# A nanobody against a DUF503 protein

The binder covers a helix and a neighbouring strand on its target, a DUF503 domain-containing protein from Bacillota. This surface mixes hydrophobic side chains, acidic groups and exposed backbone. Nothing here is measured: structures and binding effects alike are computed predictions.

Target sequence: MVVGVCRLQLRLPETFSLKDKRRIIKSLQDKIKARFNLSVAEVAFQEEKDLSELALAAVGTARDPVHRMFMKSLELVENDGRGEVLGVEVEWR

Starting nanobody: QVQLVESGGGLVQPGGSLRLSCAASGSIGEVLAMGWYRQAPGKQRELVAHITSEGVTNYADSVKGRFTISRDNAKNTVYLQMNSLKPEDTAVYYCNEKRYDLDPSSDTYNILYDSWGQGTQVTVSS

Numbering is sequential along each chain rather than by an antibody scheme. Every substitution is in the binder, and each variant is compared with the parent, the best design so far.

## 1. K98T

Q: Binder Lys98, in CDR3, grazes target Glu78, Glu84 and Val85. What is the effect of K98T on binding?

A: Strongly unfavourable: predicted binding suffers badly, and the parent stays. The variant has no reliable pose. A long, positive side chain may suit this acidic patch in a way threonine cannot.

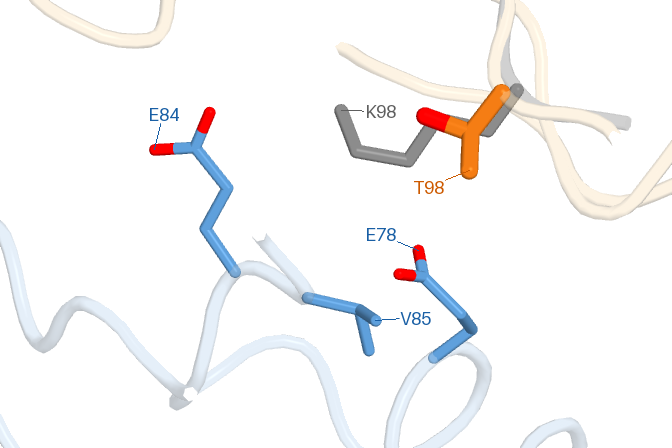
K98T laid onto the parent's pose near target Glu78, Glu84 and Val85, with the old side chain gray, the new one orange and target residues blue. These views use one predicted model apiece and draw its polar contacts as dashes; the text goes by what most predictions agree on, which may be fewer bonds.

## 2. T108S and I111M

Q: In CDR3, Thr108 rests on target Glu89, while Ile111 touches target Val88 and Val90 and pairs with the Val88 backbone. With T108S and I111M, does the binder hold on differently?

A: Yes, it is predicted to hold on far better, and this becomes the parent. Met111 keeps those contacts and also reaches target His67, Phe70, Met71 and Leu74, whereas Ser108 hardly meets the target. Flexible methionine plausibly fills the hydrophobic space between strand and helix, though neither substitution is tested alone.

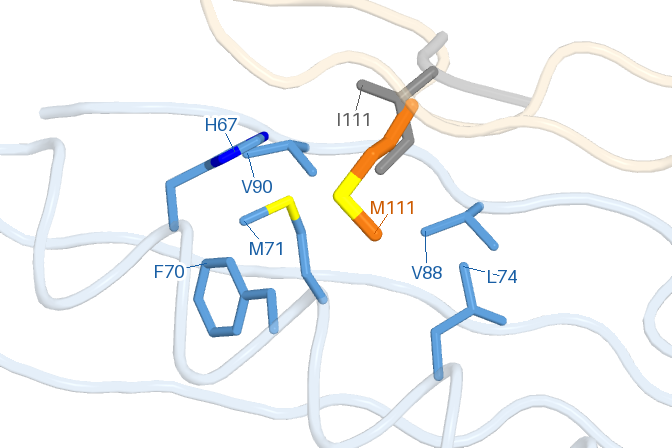
I111M among target His67, Phe70, Met71, Leu74, Val88 and Val90.

## 3. L102F

Q: Binder Leu102, in CDR3, lies against target Met71. Would L102F leave binding unaffected?

A: Yes, predicted binding is essentially unaffected, so the parent stays. Phe102 lies against target Asp64 and His67 instead, while binder Asp101 and Pro104 lose contact with His67. The gains and losses seem to cancel.

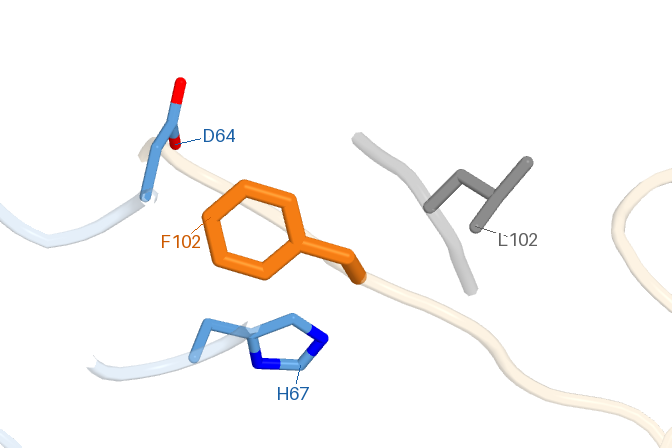
L102F beside target Asp64 and His67, with the old binder laid onto the new pose.

## 4. S106E

Q: The backbone of Ser106, in CDR3, hydrogen-bonds to target Arg63. How does S106E compare with the parent in affinity?

A: It outperforms the parent in the prediction and replaces it. Glu106 keeps the backbone bond but forms no salt bridge. Binder Pro104 now touches and hydrogen-bonds to Arg63, so the loop may sit better, although the glutamate's own contacts do not explain the gain.

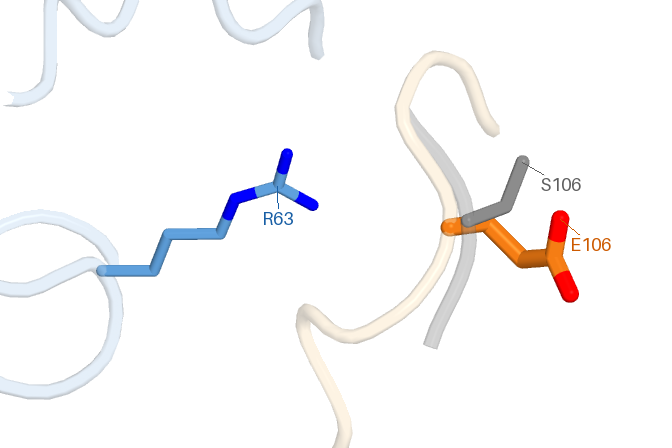
S106E beside target Arg63.

## 5. L32P and T52Y

Q: Leu32 in CDR1 rests on target Leu74, Glu75 and Glu78. Thr52 in CDR2 touches target Glu78 and hydrogen-bonds to target Asn79. Would binding be better or worse after L32P and T52Y?

A: Far worse, by prediction, and both are dropped. No dependable pose emerges. Proline could distort CDR1, or tyrosine could crowd the helix, but their effects cannot be separated.

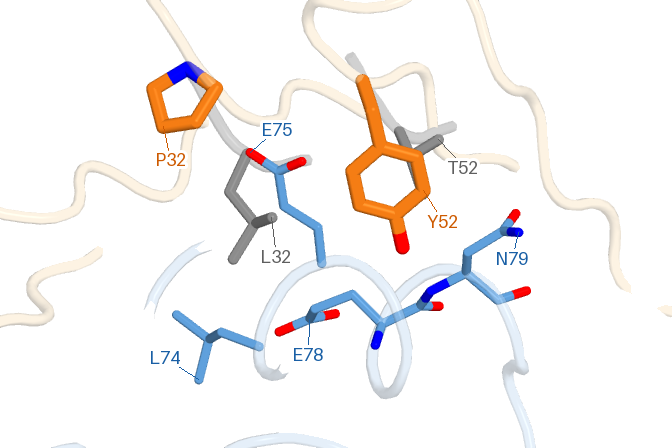
L32P and T52Y near target Leu74, Glu75, Glu78 and Asn79.

## 6. D114G

Q: Asp114, late in CDR3, only brushes target Val85 and Leu86. What does D114G do to binding?

A: Predicted binding suffers, and the parent is kept. Gly114 makes no lasting contact. Binder Arg45 loses a salt bridge to target Glu84, while binder Lys98 gains one to target Glu78. Glycine may loosen the base of the loop.

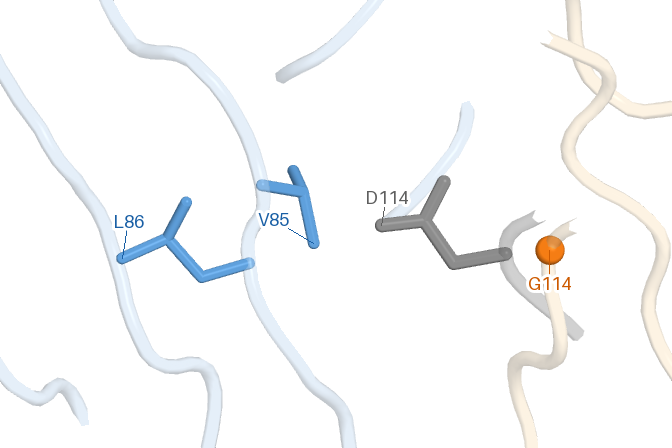
D114G near target Val85 and Leu86.

## 7. N58S and Y100L

Q: Asn58 in CDR2 hydrogen-bonds to the backbone of target Asn79 and touches target Gly81. Tyr100 in CDR3 covers target Met71, Leu74 and Glu75, hydrogen-bonding to the last. Do N58S and Y100L change the binder's hold?

A: Yes, it is predicted to lose much of its hold, so the parent stays. Ser58 only skims Gly81, and Leu100 keeps just Met71 and Leu74. Serine is shorter and leucine has no hydroxyl; either lost hydrogen bond could matter.

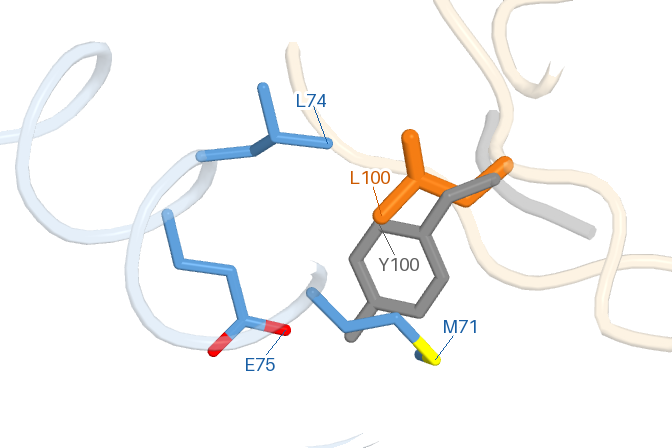
Y100L beside target Met71, Leu74 and Glu75.

## 8. A33Y and E106H

Q: Ala33 in CDR1 grazes target Glu78, and binder Glu106 bonds to target Arg63 through its backbone. Is it true that A33Y with E106H would leave binding unaffected?

A: No, predicted binding drops sharply, and neither is kept. His106 retains the backbone bond. Tyr33 presses on Glu78, while binder Thr52 loses its contacts with target Glu78 and Asn79. The ring may displace CDR2, though the histidine could also contribute.

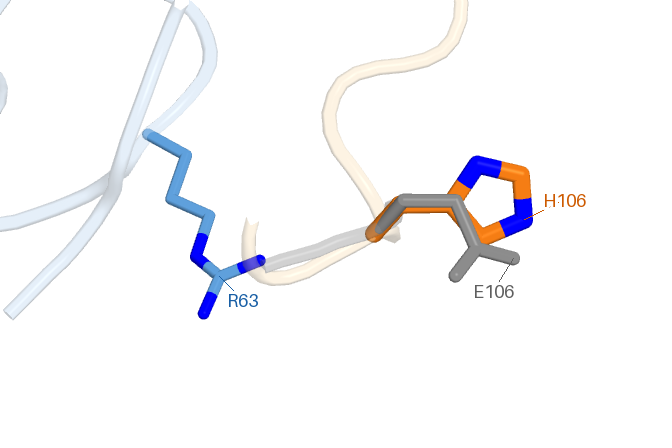
E106H beside target Arg63.

## 9. P104I

Q: Pro104, in CDR3, touches target Arg63, Asp64, His67 and Trp92, with a backbone bond to Arg63. How does the affinity of P104I compare with the parent's?

A: It matches the parent closely in the prediction and is not adopted. Ile104 preserves these contacts except for Trp92, and binder Leu102 leaves target Met71. Either nonpolar side chain appears to serve here.

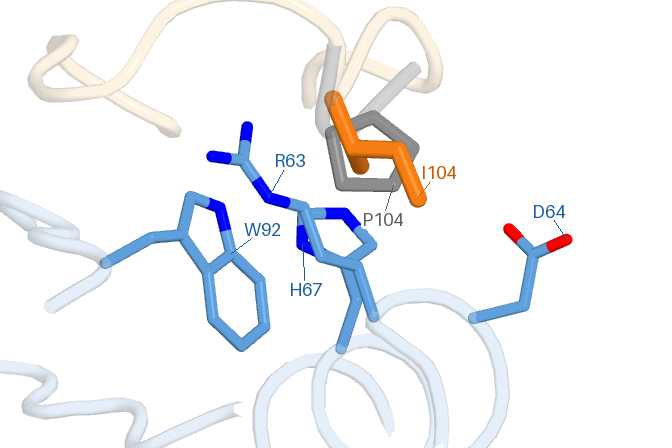
P104I near target Arg63, Asp64, His67 and Trp92.

## 10. D101A

Q: The backbone of Asp101, in CDR3, hydrogen-bonds to target His67. Would the binder bind better or worse after D101A?

A: Worse, the prediction suggests, so the parent stays. Ala101 keeps that bond, but binder Arg45 loses its salt bridge to target Glu84. The local contacts do not explain the decline; aspartate may help shape the loop.

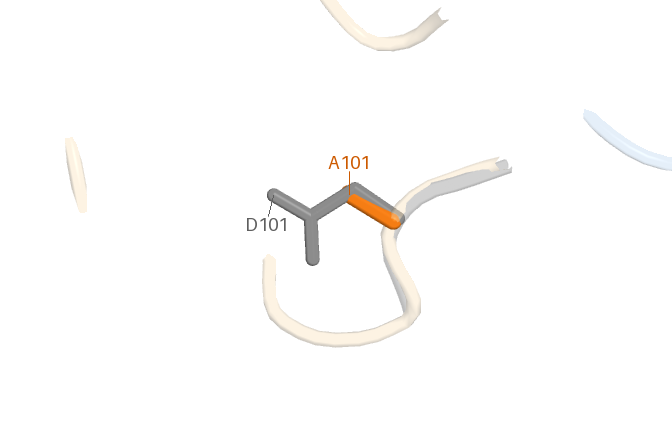
D101A, with no target residue close enough to be drawn.

## 11. A33L and L112I

Q: Binder Ala33 sits at the edge of target Glu78, and Leu112 in CDR3 rests on target Val88. What is the effect of A33L with L112I?

A: Strongly unfavourable: predicted binding falls steeply, and the pair is discarded. The variant cannot be placed with confidence. Bulk at position 33 is again a suspect, but isoleucine's branching close to the backbone might also fit poorly.

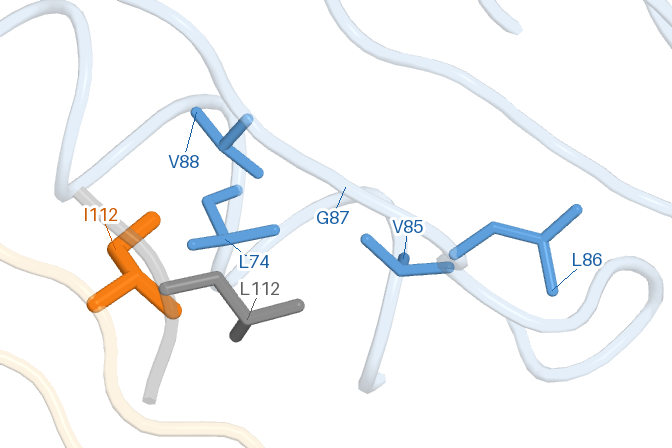
L112I laid onto the parent's pose near target Leu74 and Val85 to Val88.

## 12. L112Q

Q: Binder Leu112 still lies against target Val88. If we swap in L112Q, does the binder hold on differently?

A: Yes, it loses some hold in the model, and leucine stays. Gln112 still touches Val88, but binder His50 and Asn58 lose hydrogen bonds to the backbone of target Glu78 and Asn79. A polar amide probably suits this hydrophobic spot less well.

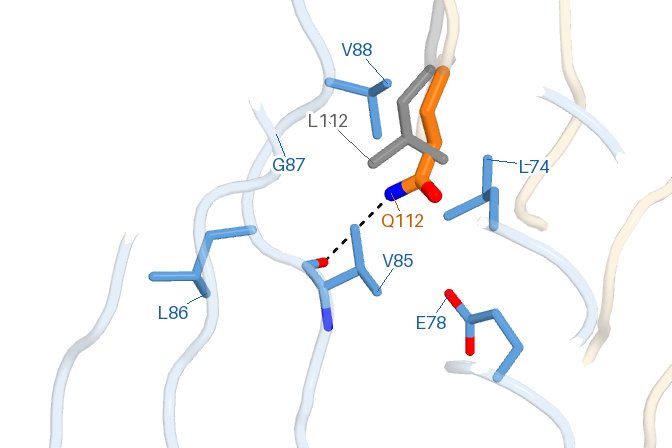
L112Q near target Leu74, Glu78 and Val85 to Val88.

## 13. A33S

Q: Binder Ala33 makes only glancing contact with target Glu78. Would A33S leave binding unaffected?

A: No, predicted binding rises, and this becomes the parent. Ser33 touches and hydrogen-bonds to Glu78, and binder His50 gains a bond to the same residue. A small hydroxyl group seems to satisfy the glutamate without the crowding suspected for tyrosine and leucine.

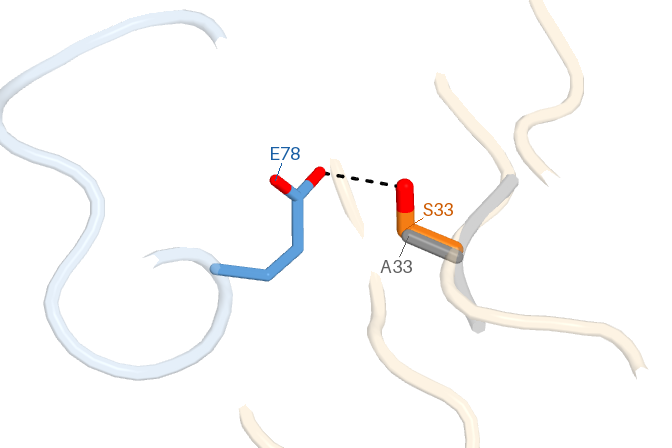
A33S beside target Glu78.

## 14. P104I

Q: In the new parent, Pro104 touches target Arg63, His67 and Trp92 and keeps its backbone bond to Arg63. How does P104I compare now?

A: Its predicted affinity is close to the parent's, so the parent stays. Ile104 trades Trp92 for target Asp64, and binder Tyr109 loses a hydrogen bond to His67. The position again appears tolerant.

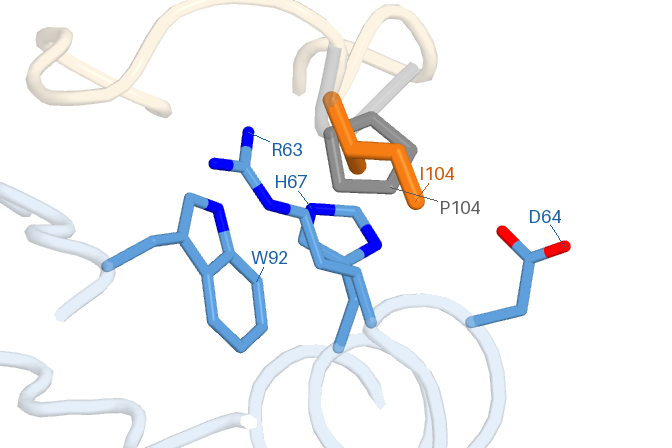
P104I near target Arg63, Asp64, His67 and Trp92.

## 15. E30D, L102F and P104I

Q: Glu30 in CDR1 has no persistent target contact. Binder Leu102 touches target Met71, and binder Pro104 touches target Arg63, His67 and Trp92. Is binding better or worse after E30D, L102F and P104I together?

A: Better, by prediction, and all three are carried forward. Asp30 remains out of contact, Phe102 rests on His67, and Ile104 meets target Arg63, Asp64 and His67. L102F and P104I were each neutral alone, so they may cooperate, or E30D may help indirectly. The contacts do not settle which.

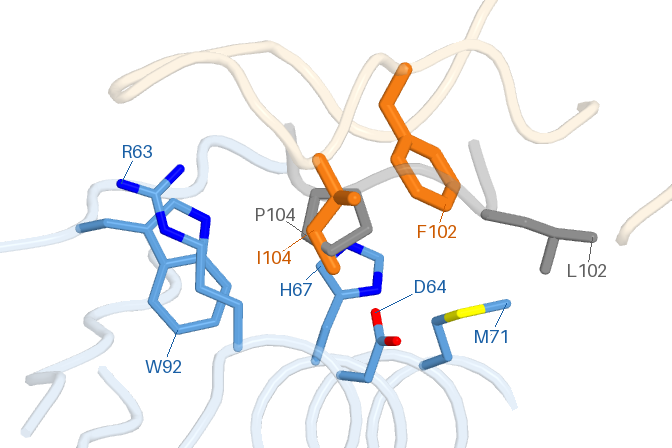
L102F and P104I near target Arg63, Asp64, His67, Met71 and Trp92.

## 16. E106L

Q: Binder Glu106 holds target Arg63 through its backbone. What is the effect of E106L?

A: Neutral: predicted binding is about the same, and glutamate stays. Leu106 makes the same backbone bond, which suggests that the earlier gain from S106E does not rest on negative charge.

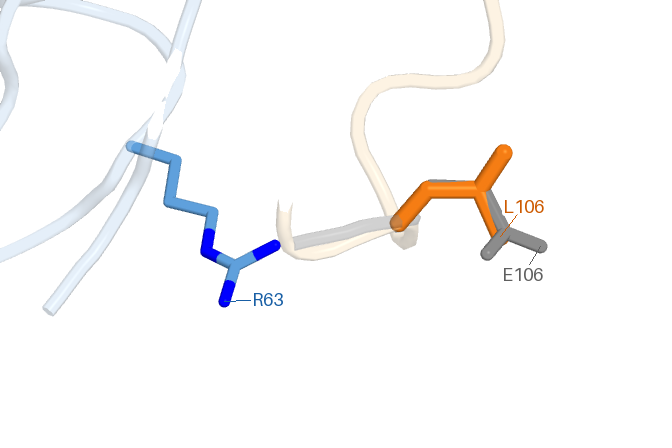
E106L beside target Arg63.

## 17. D107S

Q: Asp107, in CDR3, forms a salt bridge with target Arg63 and pairs with the backbone of target Trp92. Does D107S change the binder's hold?

A: Not really; the predicted hold is much as before, and the parent stays. Ser107 gives up the salt bridge but keeps the backbone pairing, and binder Ser108 now touches target Glu91. The bridge may add little, or the new contact may offset its loss.

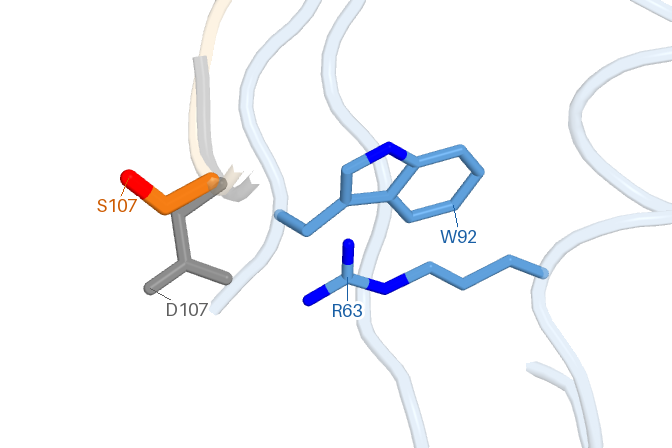
D107S near target Arg63 and Trp92.

## What this target wants

The best design is variant 15, carrying E30D, A33S, L102F, P104I, S106E, T108S and I111M. It is predicted to bind far better than the starting nanobody, with a confidently modelled interface.

Final sequence: QVQLVESGGGLVQPGGSLRLSCAASGSIGDVLSMGWYRQAPGKQRELVAHITSEGVTNYADSVKGRFTISRDNAKNTVYLQMNSLKPEDTAVYYCNEKRYDFDISEDSYNMLYDSWGQGTQVTVSS

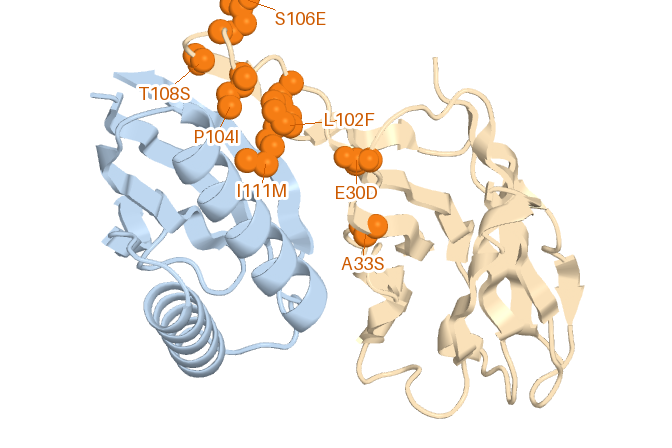
The final complex, with the target pale blue, the binder pale orange and side chains that differ from the start as orange spheres.

The predictions favor a CDR3 that pairs with the target strand, joining the backbones of binder residues 107, 109 and 111 to target Trp92, Val90 and Val88. Hydrophobic side chains fill the space beside the helix: Met111, introduced together with Ser108, reaches target Phe70 and Met71, and Leu112 does better than glutamine. Binder positions 102, 104, 106 and 107, near target Arg63 and His67, accept some variety.

Along the rest of the helix, the predictions favor a small hydrogen-bond donor at binder position 33, facing target Glu78. Binder Leu32, Thr52, Asn58 and Tyr100 also line this stretch and seem worth keeping, although they were changed only in pairs.

The predictions argue against bulk at binder position 33, and against replacing Lys98, Asp101 or Asp114 with the smaller, uncharged residues tried, even though those side chains make little direct contact with the target.